# Interface replacements in a minibinder against MRH4

The target was the helicase ATP-binding domain of the mitochondrial ATP-dependent RNA helicase MRH4 from Pyricularia oryzae.

Target sequence: DAPPPPREEFLLAAETGSGKTLAYLVPAFNALKEAEASDPDIIAYNQRRAEERALLAKNPGSKIKTRPEPHPTMSRPRVVILVPTAELVDQVGRVAKSLSHVAKARTRMISANMSATMIENDVFSPAGIDILISTPHLLASIAESHPNILSRVSHLVVDEADSLLDRSFSEVTTPIIDRALPSIRQLVLCSATIPRRLDNYLASRFPNMRRI

Starting binder sequence: MSENETEEEREARLYRLSELRALKNELFEKYGKYFKAMYRIHDAYLESPDRSIERADYLFKKFDEKYGEEADELLAVAELYVETVEEIDELEAI

A model of the two together, with the target as the first chain:
């Protein structure tokens, strides 16, 4: 077996509103389509659901008790997008949902505008989750209680990296990145500016990151 | 998305979405705290190396013992919540 390819690390240094959101979402959607087609847990889940539906159709009115089974992506998104504000969570979420008419993806958007229980029900819903769009403090709080939330992340985006990797934010954002690194295939940082603090951070932690 | 959406179809879709979001919030407000027990069962199942039907049955037997006669109703409400979320996701993808 060939070793897995090294993870890709990109800095998208693009001006705001230039289509950078689509630039990181399209590869993520392609990866999600591949997972739907090839992930053995998802394939087995879909098979069992089809068999259960067929059984119920053949036995209407029977007292056959079906077992509720969670989607394999419950609380384990493959795509995580970090943004600094609730307004940006909504903006990126709307773009992700507009792409869902082309390729279906379960998009969950969380922010401080939601109650803690609403957030928990959306993330831990048995319906599953593909893309989690969050502010860093909220995701960090969830990960303290539920560390496996980051265990299957394959695509991590840090949007507005000049903000999210600045001093106070970086103390929250960096641990999230570190927890996801073992599973990440692609790390994307987006920033309109590269101030000296960000440049030093990248040189120290991601010296091989490709600047686009 | 096989066809363009008319204004009447768009208004119906948005109205249906508002109904589903209200139902989701209602179920959550009434039953959200009970969903936590289900999350623990599902999370334990997903983290287990044993993902057999027998393992799932064992975990739900413990749920049945804990909640007794209410267990079937709570499971049905949880399923309705999931179906509501799935329909919202489908309509938002249009």
């Amino acid at each position: 077996d060939a070793p897995p390819p090294p993870r890709e690390e990109f800095l998208l240094a693009a001006e705001t509103g230039s289509g950078k959101t689509l630039a990181y979402l399209v590869p993520a959607f392609n990866a999600l389509k591949e997972a739907e087609a090839s992930d053995p847990d998802i394939i087995a889940y879909n098979q069992r659901r089809a068999e259960e539906r067929a059984l119920l159709a053949k036995n209407p009115g029977s007292k056959i008790k079906t077992r509720p089974e969670p989607h394999p992506t419950m609380s384990r998104p493959r795509v995580v997008i970090l943004v600094p504000t609730a307004e940006l969570v909504d903006q990126v979420g709307r773009v992700a949902k507009s792409l869902s008419h082309v390729a279906k993806a379960r998009t969950r958007m969380i922010s401080a505008n939601m109650s803690a229980t609403m957030i928990e029900n959306d993330v831990f819903s048995p319906a599953g989750i593909d893309i989690l769009i969050s502010t860093p403090h909220l995701l960090a709080s969830i990960a303290e209680s539920h560390p496996n939330i980051l265990s299957r992340v394959s695509h991590l985006v840090v949007d507005e990296a000049d903000s999210l990797l600045d001093r106070s934010f970086s103390e929250v954002t960096t641990p999230i990145i570190d927890r996801a690194l073992p599973s990440i295939r692609q790390l994307v940082l987006c920033s309109a500016t590269i101030p000296r603090r960000l440049d030093n951070y990248l040189a120290s932690r991601f010296p091989n990151m490709r600047r686009i | 998305m096989s066809e363009n959406e008319t204004e009447e179809e768009r208004e119906a879709r948005l109205y249906r979405l508002s109904e589903l979001r209200a139902l989701k919030n209602e179920l959550f407000e009434k039953y959200g705290k009970y969903f936590k027990a289900m999350y623990r069962i599902h999370d334990a199942y997903l983290e287990s190396p044993d993902r057999s039907i027998e393992r799932a049955d064992y975990l739900f037997k413990k749920f049945d013992e804990k909640y007794g006669e209410e267990a079937d109703e709570l499971l049905a409400v949880a399923e309705l919540y999931v179906e509501t979320v799935e329909e919202i996701d489908e309509l938002e993808a249009i």

Nothing was measured in the laboratory: all structures and outcomes were computed predictions.

## The contact face of helix 1

The first variant, Arg40Tyr/His42Ser, altered binder helix 1, where Arg40 had no consistent partner and His42 lay against target Pro70 and Met74. For this pair, predicted binding was far lower than for the starting sequence, which remained the working design. The variant could not be placed reliably on the target. Serine may have been too small to cover the nonpolar patch under the histidine ring, although neither replacement was tested alone.

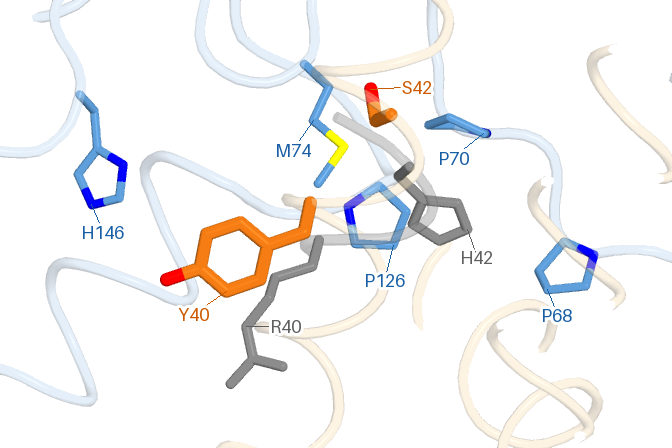
Arg40Tyr/His42Ser is shown near target Pro68, Pro70 and Met74, with old side chains in gray, new ones in orange and target residues in blue. Only one of the repeated predictions is pictured each time, with dashes for its possible hydrogen bonds; some don't hold up in repeat predictions, and the text doesn't count them.

Phe28Trp/His42Ser paired the same serine with a larger ring at binder position 28, where phenylalanine had rested on target Thr117 and Asn121. In silico, affinity declined sharply relative to the working design. Again no dependable complex emerged. The shared His42Ser was a plausible cause, but the bulk of tryptophan could also have contributed.

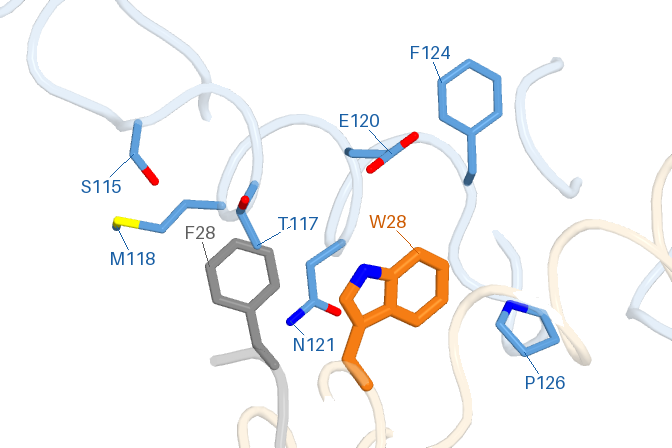
Phe28Trp is shown with target residues including Thr117, Glu120 and Asn121.

## Helix 3 acids and the amino terminus

Asp72Ala/Glu92Lys replaced two acids on binder helix 3, which had formed salt bridges with target Lys65 and Lys97, respectively. This variant was predicted to be a much weaker binder than the working design. Its position on the target was uncertain. Removing one charge pair while making another repulsive probably suited this basic surface poorly.

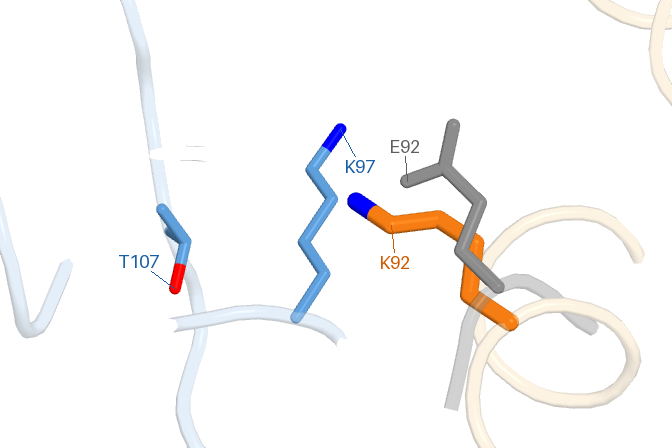
Glu92Lys is shown near target Lys97 and Thr107, with the variant overlaid on the earlier design's pose.

Gly32Ser/Asp89Glu changed a helix 1 glycine with no lasting target contact and lengthened the helix 3 acid that paired with target Arg108. The computed effect on binding was strongly negative. No trustworthy arrangement was found, so contacts could not explain the loss. Since charge was conserved, the acid's reach or the added side chain at position 32 may have mattered.

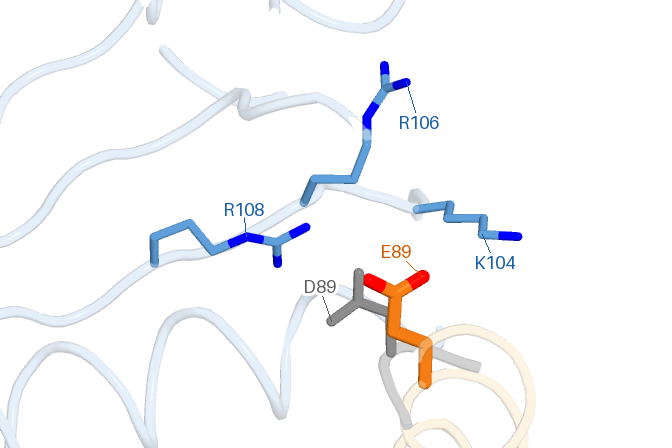
Asp89Glu is superimposed on the earlier design's pose beside target Lys104, Arg106 and Arg108.

Met1Leu/Glu92Lys altered the binder's first residue, which had touched target His101, and again reversed the charge facing target Lys97. Modelled binding was lower than for the working design. The new contacts could not be assigned with confidence. Repulsion between the lysines would fit both variants containing Glu92Lys, though neither isolated it.

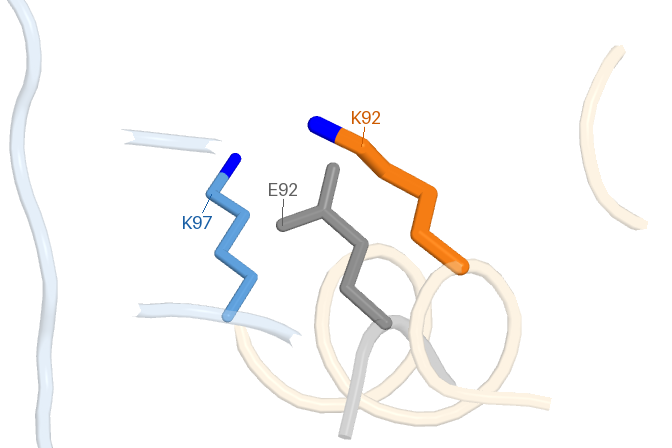
Glu92Lys is shown opposite target Lys97, with the variant laid onto the earlier design's pose.

## Around target Arg76, Asn121 and Phe124

Asp43Asn/Tyr81Phe neutralized the helix 1 acid that paired with target Arg76 and removed the hydroxyl from a helix 3 tyrosine that only grazed target Asn121. Computed affinity declined relative to the working design. Binder Asn43 hydrogen-bonded to Arg76, Phe81 lay against target Asn121, Ser125 and Pro126, and binder Glu47 lost its packing against target Asn148. A neutral hydrogen bond may have been a poor substitute for the salt bridge, and the missing hydroxyl may also have counted.

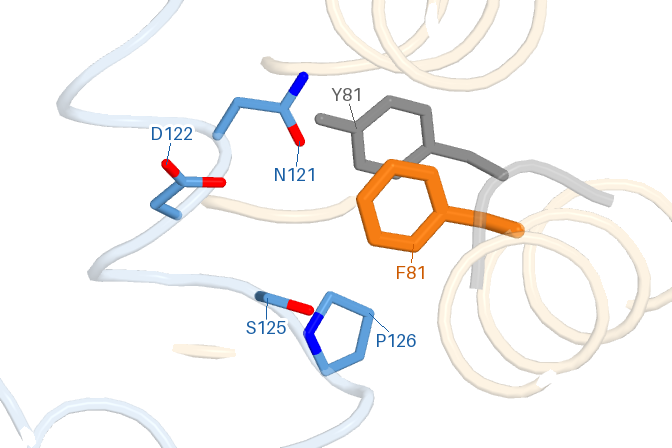
Tyr81Phe is shown with target Asn121, Asp122, Ser125 and Pro126.

Asn25Tyr/Tyr39Gln changed two helix 1 residues: Asn25 had no regular partner, whereas Tyr39 leaned on target Phe124. The variant was expected to bind more weakly than the working design. Tyr25 reached target Thr117 and Met118, and Gln39 touched target Met74 and Phe124, while binder Glu47 no longer rested on target Asn148. The added contacts apparently did not make up for what was disturbed, but the responsible replacement was unclear.

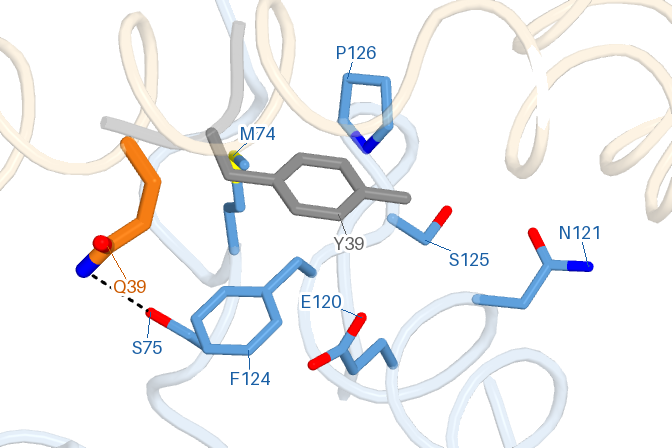
Tyr39Gln is shown among target residues including Met74, Ser75 and Phe124.

Gly32Arg/Glu47Leu placed arginine at the non-contacting glycine and removed a helix 1 acid that had formed a salt bridge with target Arg76 and touched target Asn148. The predicted effect on binding was neutral, and the working design was kept. Arg32 gained a hydrogen bond to target Thr117 and a salt bridge with target Glu120, while Leu47 only brushed the former partners of Glu47. Binder Tyr34 and Tyr39 also met target Pro68 and His146, respectively. Gains and losses may have cancelled.

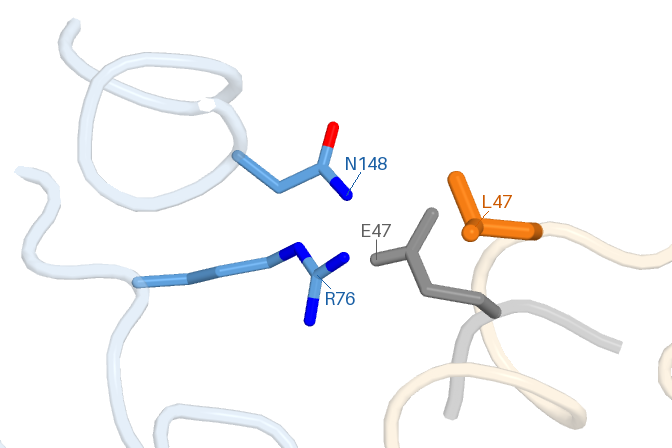
Glu47Leu is shown beside target Arg76 and Asn148.

## The binder's loops

Met1His/Arg51Lys changed two loop residues. Met1 had contacted target His101, and Arg51 had paired with target Asp41 while lying near the like-charged target Arg152. Predicted binding held steady, and neither replacement was carried forward. His1 made only marginal contact with His101, and Lys51 lost the salt bridge but stayed near Arg152. These loop contacts therefore seemed to contribute little.

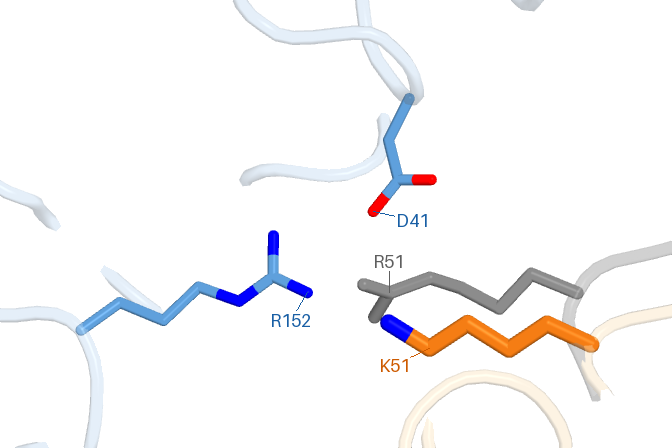
Arg51Lys is shown with target Asp41 and Arg152, with the old binder overlaid on the new pose.

## Around target Pro68 and the end of helix 3

Phe60Ile/Asp89Asn replaced a helix 2 ring that covered target Arg67 and Pro68, along with the acid paired with target Arg108. In silico, affinity fell below that of the working design. Ile60 retained only Arg67, and Asn89 scarcely reached target Arg106 and Arg108. Binder Lys24 gained contact with target Asn121, while binder Ala93 lost target Ser100. Reduced proline packing, the missing salt bridge or both could account for the decline.

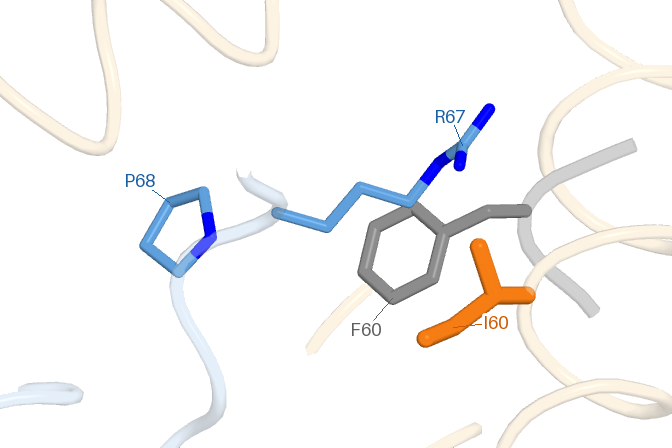
Phe60Ile is shown against target Arg67 and Pro68.

Met38Leu/Glu92Asp exchanged a helix 1 methionine resting on target Pro68 and shortened the acid facing target Lys97. This variant was modelled as a weaker binder than the working design. It had no well-defined placement, leaving the cause unresolved. Both replacements preserved chemical character but reduced reach, which suggested that length mattered at one or both sites.

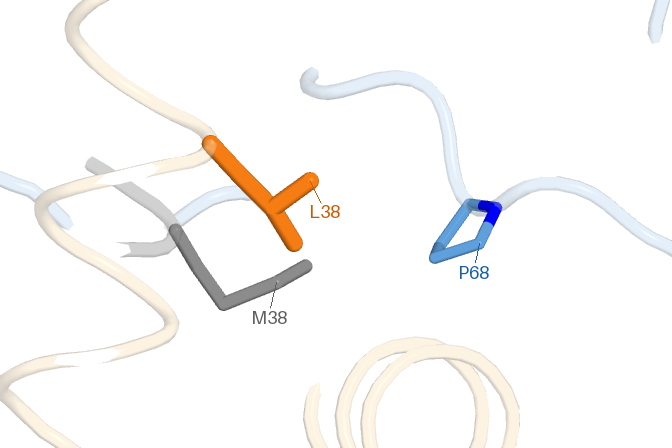
Met38Leu is shown next to target Pro68.

## The middle of helices 1 and 3

Phe35Leu/Tyr39Lys removed two helix 1 rings, of which Phe35 had no persistent target contact and Tyr39 touched target Phe124. The computed effect on binding was negative. The complex was too uncertain for contacts to be read. Lysine may have been unwelcome near a largely basic surface, or Phe35 may have supported the binder's own fold.

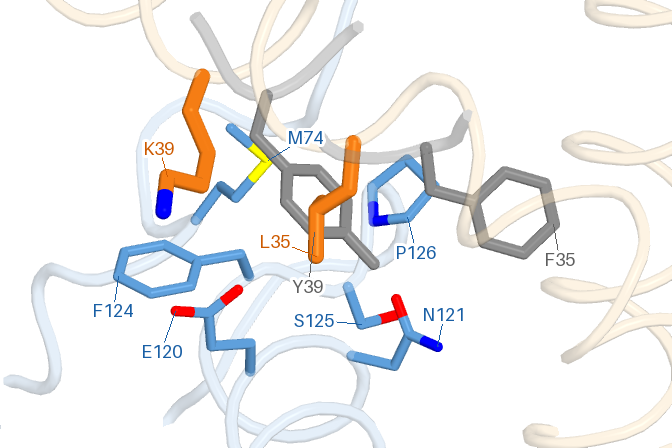
Phe35Leu/Tyr39Lys is shown with target residues including Met74, Phe124 and Pro126.

Tyr39Asn/Leu75Asn put small amides in place of the tyrosine on target Phe124 and a helix 3 leucine on target Pro68. Predicted binding was far higher, and this variant became the working design. Asn39 touched target Met74 and Phe124 and hydrogen-bonded to target Ser75, while binder Asn75 stayed on Pro68. Binder Lys24 and Lys36 gained packing against target Asn121 and Phe124, respectively, whereas binder Phe28 and Glu47 lost theirs against target Thr117 and Asn148.

Asparagine's short side chain may have positioned its amide for a hydrogen bond that the longer glutamine had not made. Leu75Asn arrived with it, however, so neither could be credited alone.

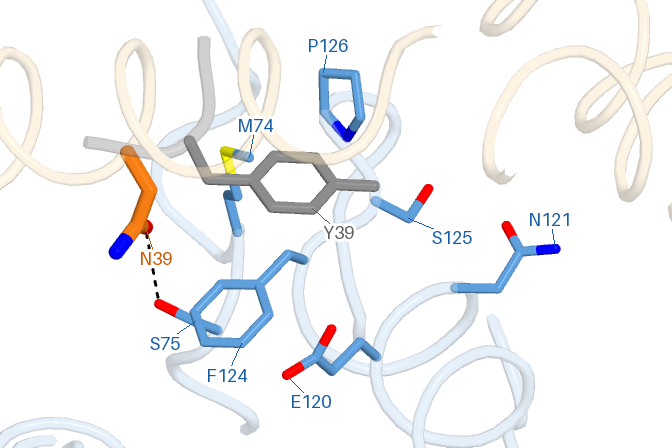
Tyr39Asn is shown with target residues including Met74, Ser75 and Phe124.

## Helix 2

Ile53Lys/Phe63Leu altered helix 2 of the new working design, where Ile53 touched target Arg48 and Phe63 had no stable target contact. In silico, affinity improved, and both replacements joined the working design. Lys53 still lay against Arg48, and Leu63 still lacked a partner. The salt bridge to target Arg67 passed from binder Asp57 to Asp64, binder Phe28 regained target Thr117, and binder Met38 reached target Pro126. Contacts at the replaced positions did not explain the gain, which may have reflected a small resettling of the helices.

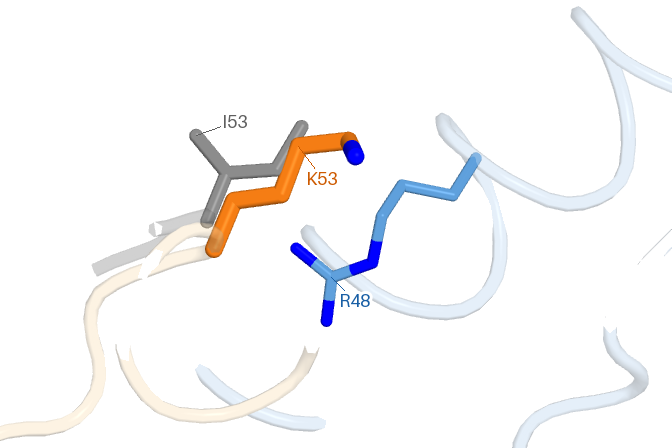
Ile53Lys is shown beside target Arg48.

## The target segment from Glu120 to Pro126

Lys36Thr/Tyr81Phe changed helices 1 and 3. In the working design, Lys36 lay against target Glu120 and Phe124 and formed a salt bridge with the former. Tyr81 now hydrogen-bonded to the backbone and side chain of target Asn121 and touched target Ser125 and Pro126.

The variant was predicted to be a weaker binder and was set aside. Thr36 had no lasting target contact, and Phe81 kept its packing without the hydrogen bonds. Binder His42, Asp57 and Phe60 gained contacts with target Met74, Arg67 and Glu69, respectively, while binder Phe28 and Glu79 lost target Thr117 and Pro68. The missing polar interactions at either replaced position probably outweighed the gains.

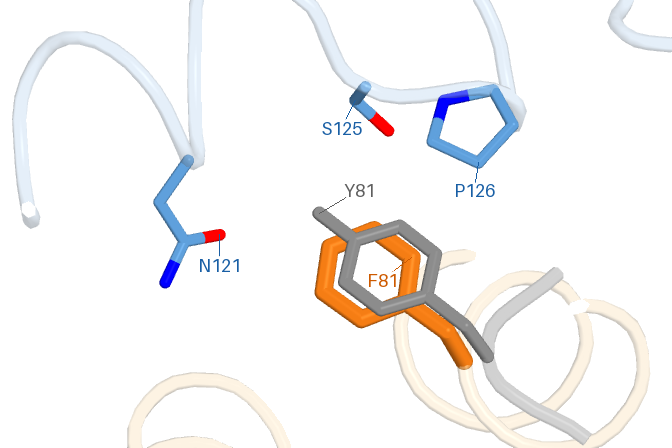
Tyr81Phe is shown with target Asn121, Ser125 and Pro126.

## The whole interface

The best design overall carried Tyr39Asn/Ile53Lys/Phe63Leu/Leu75Asn. It was predicted to bind far better than the starting design, with a confidently modelled interface.

Final binder sequence: MSENETEEEREARLYRLSELRALKNELFEKYGKYFKAMNRIHDAYLESPDRSKERADYLFKKLDEKYGEEADELNAVAELYVETVEEIDELEAI

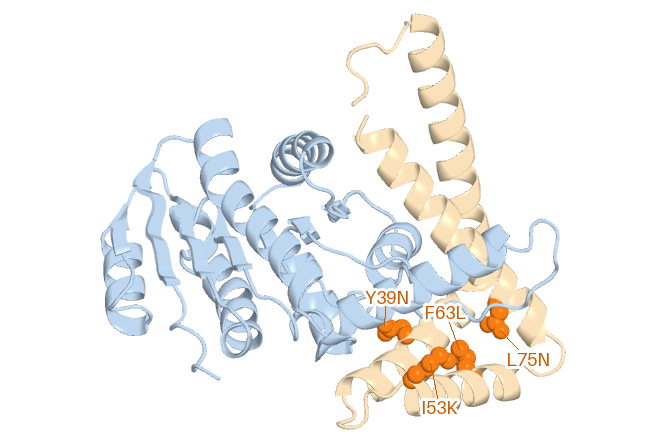
The final complex is shown with the target in pale blue, the binder in pale orange and side chains differing from the start as orange spheres.

The predictions favored a binder that met the target's basic residues with acids: Asp43 and Glu47 for target Arg76, Asp64 for Arg67, Asp72 for Lys65, Asp89 for Arg108 and Glu92 for Lys97. They also favored keeping rings or long nonpolar side chains, with binder Met38, His42 and Phe60 around target Pro70, and binder Phe28 on target Thr117 and Asn121. Near target Phe124, the preferred binder residues offered polar groups: Asn39 for target Ser75, Lys36 for target Glu120 and the Tyr81 hydroxyl for target Asn121. The largest predicted gain came from small amides at positions 39 and 75 together, and Lys53 with Leu63 added to it.

Because every variant carried two replacements, preferences at single positions remained inferences. Within that limit, the predictions favored avoiding serine at binder position 42, phenylalanine at 81, glutamine or lysine at 39, a reversed charge or shorter acid at 92, and a neutral or longer side chain at 89.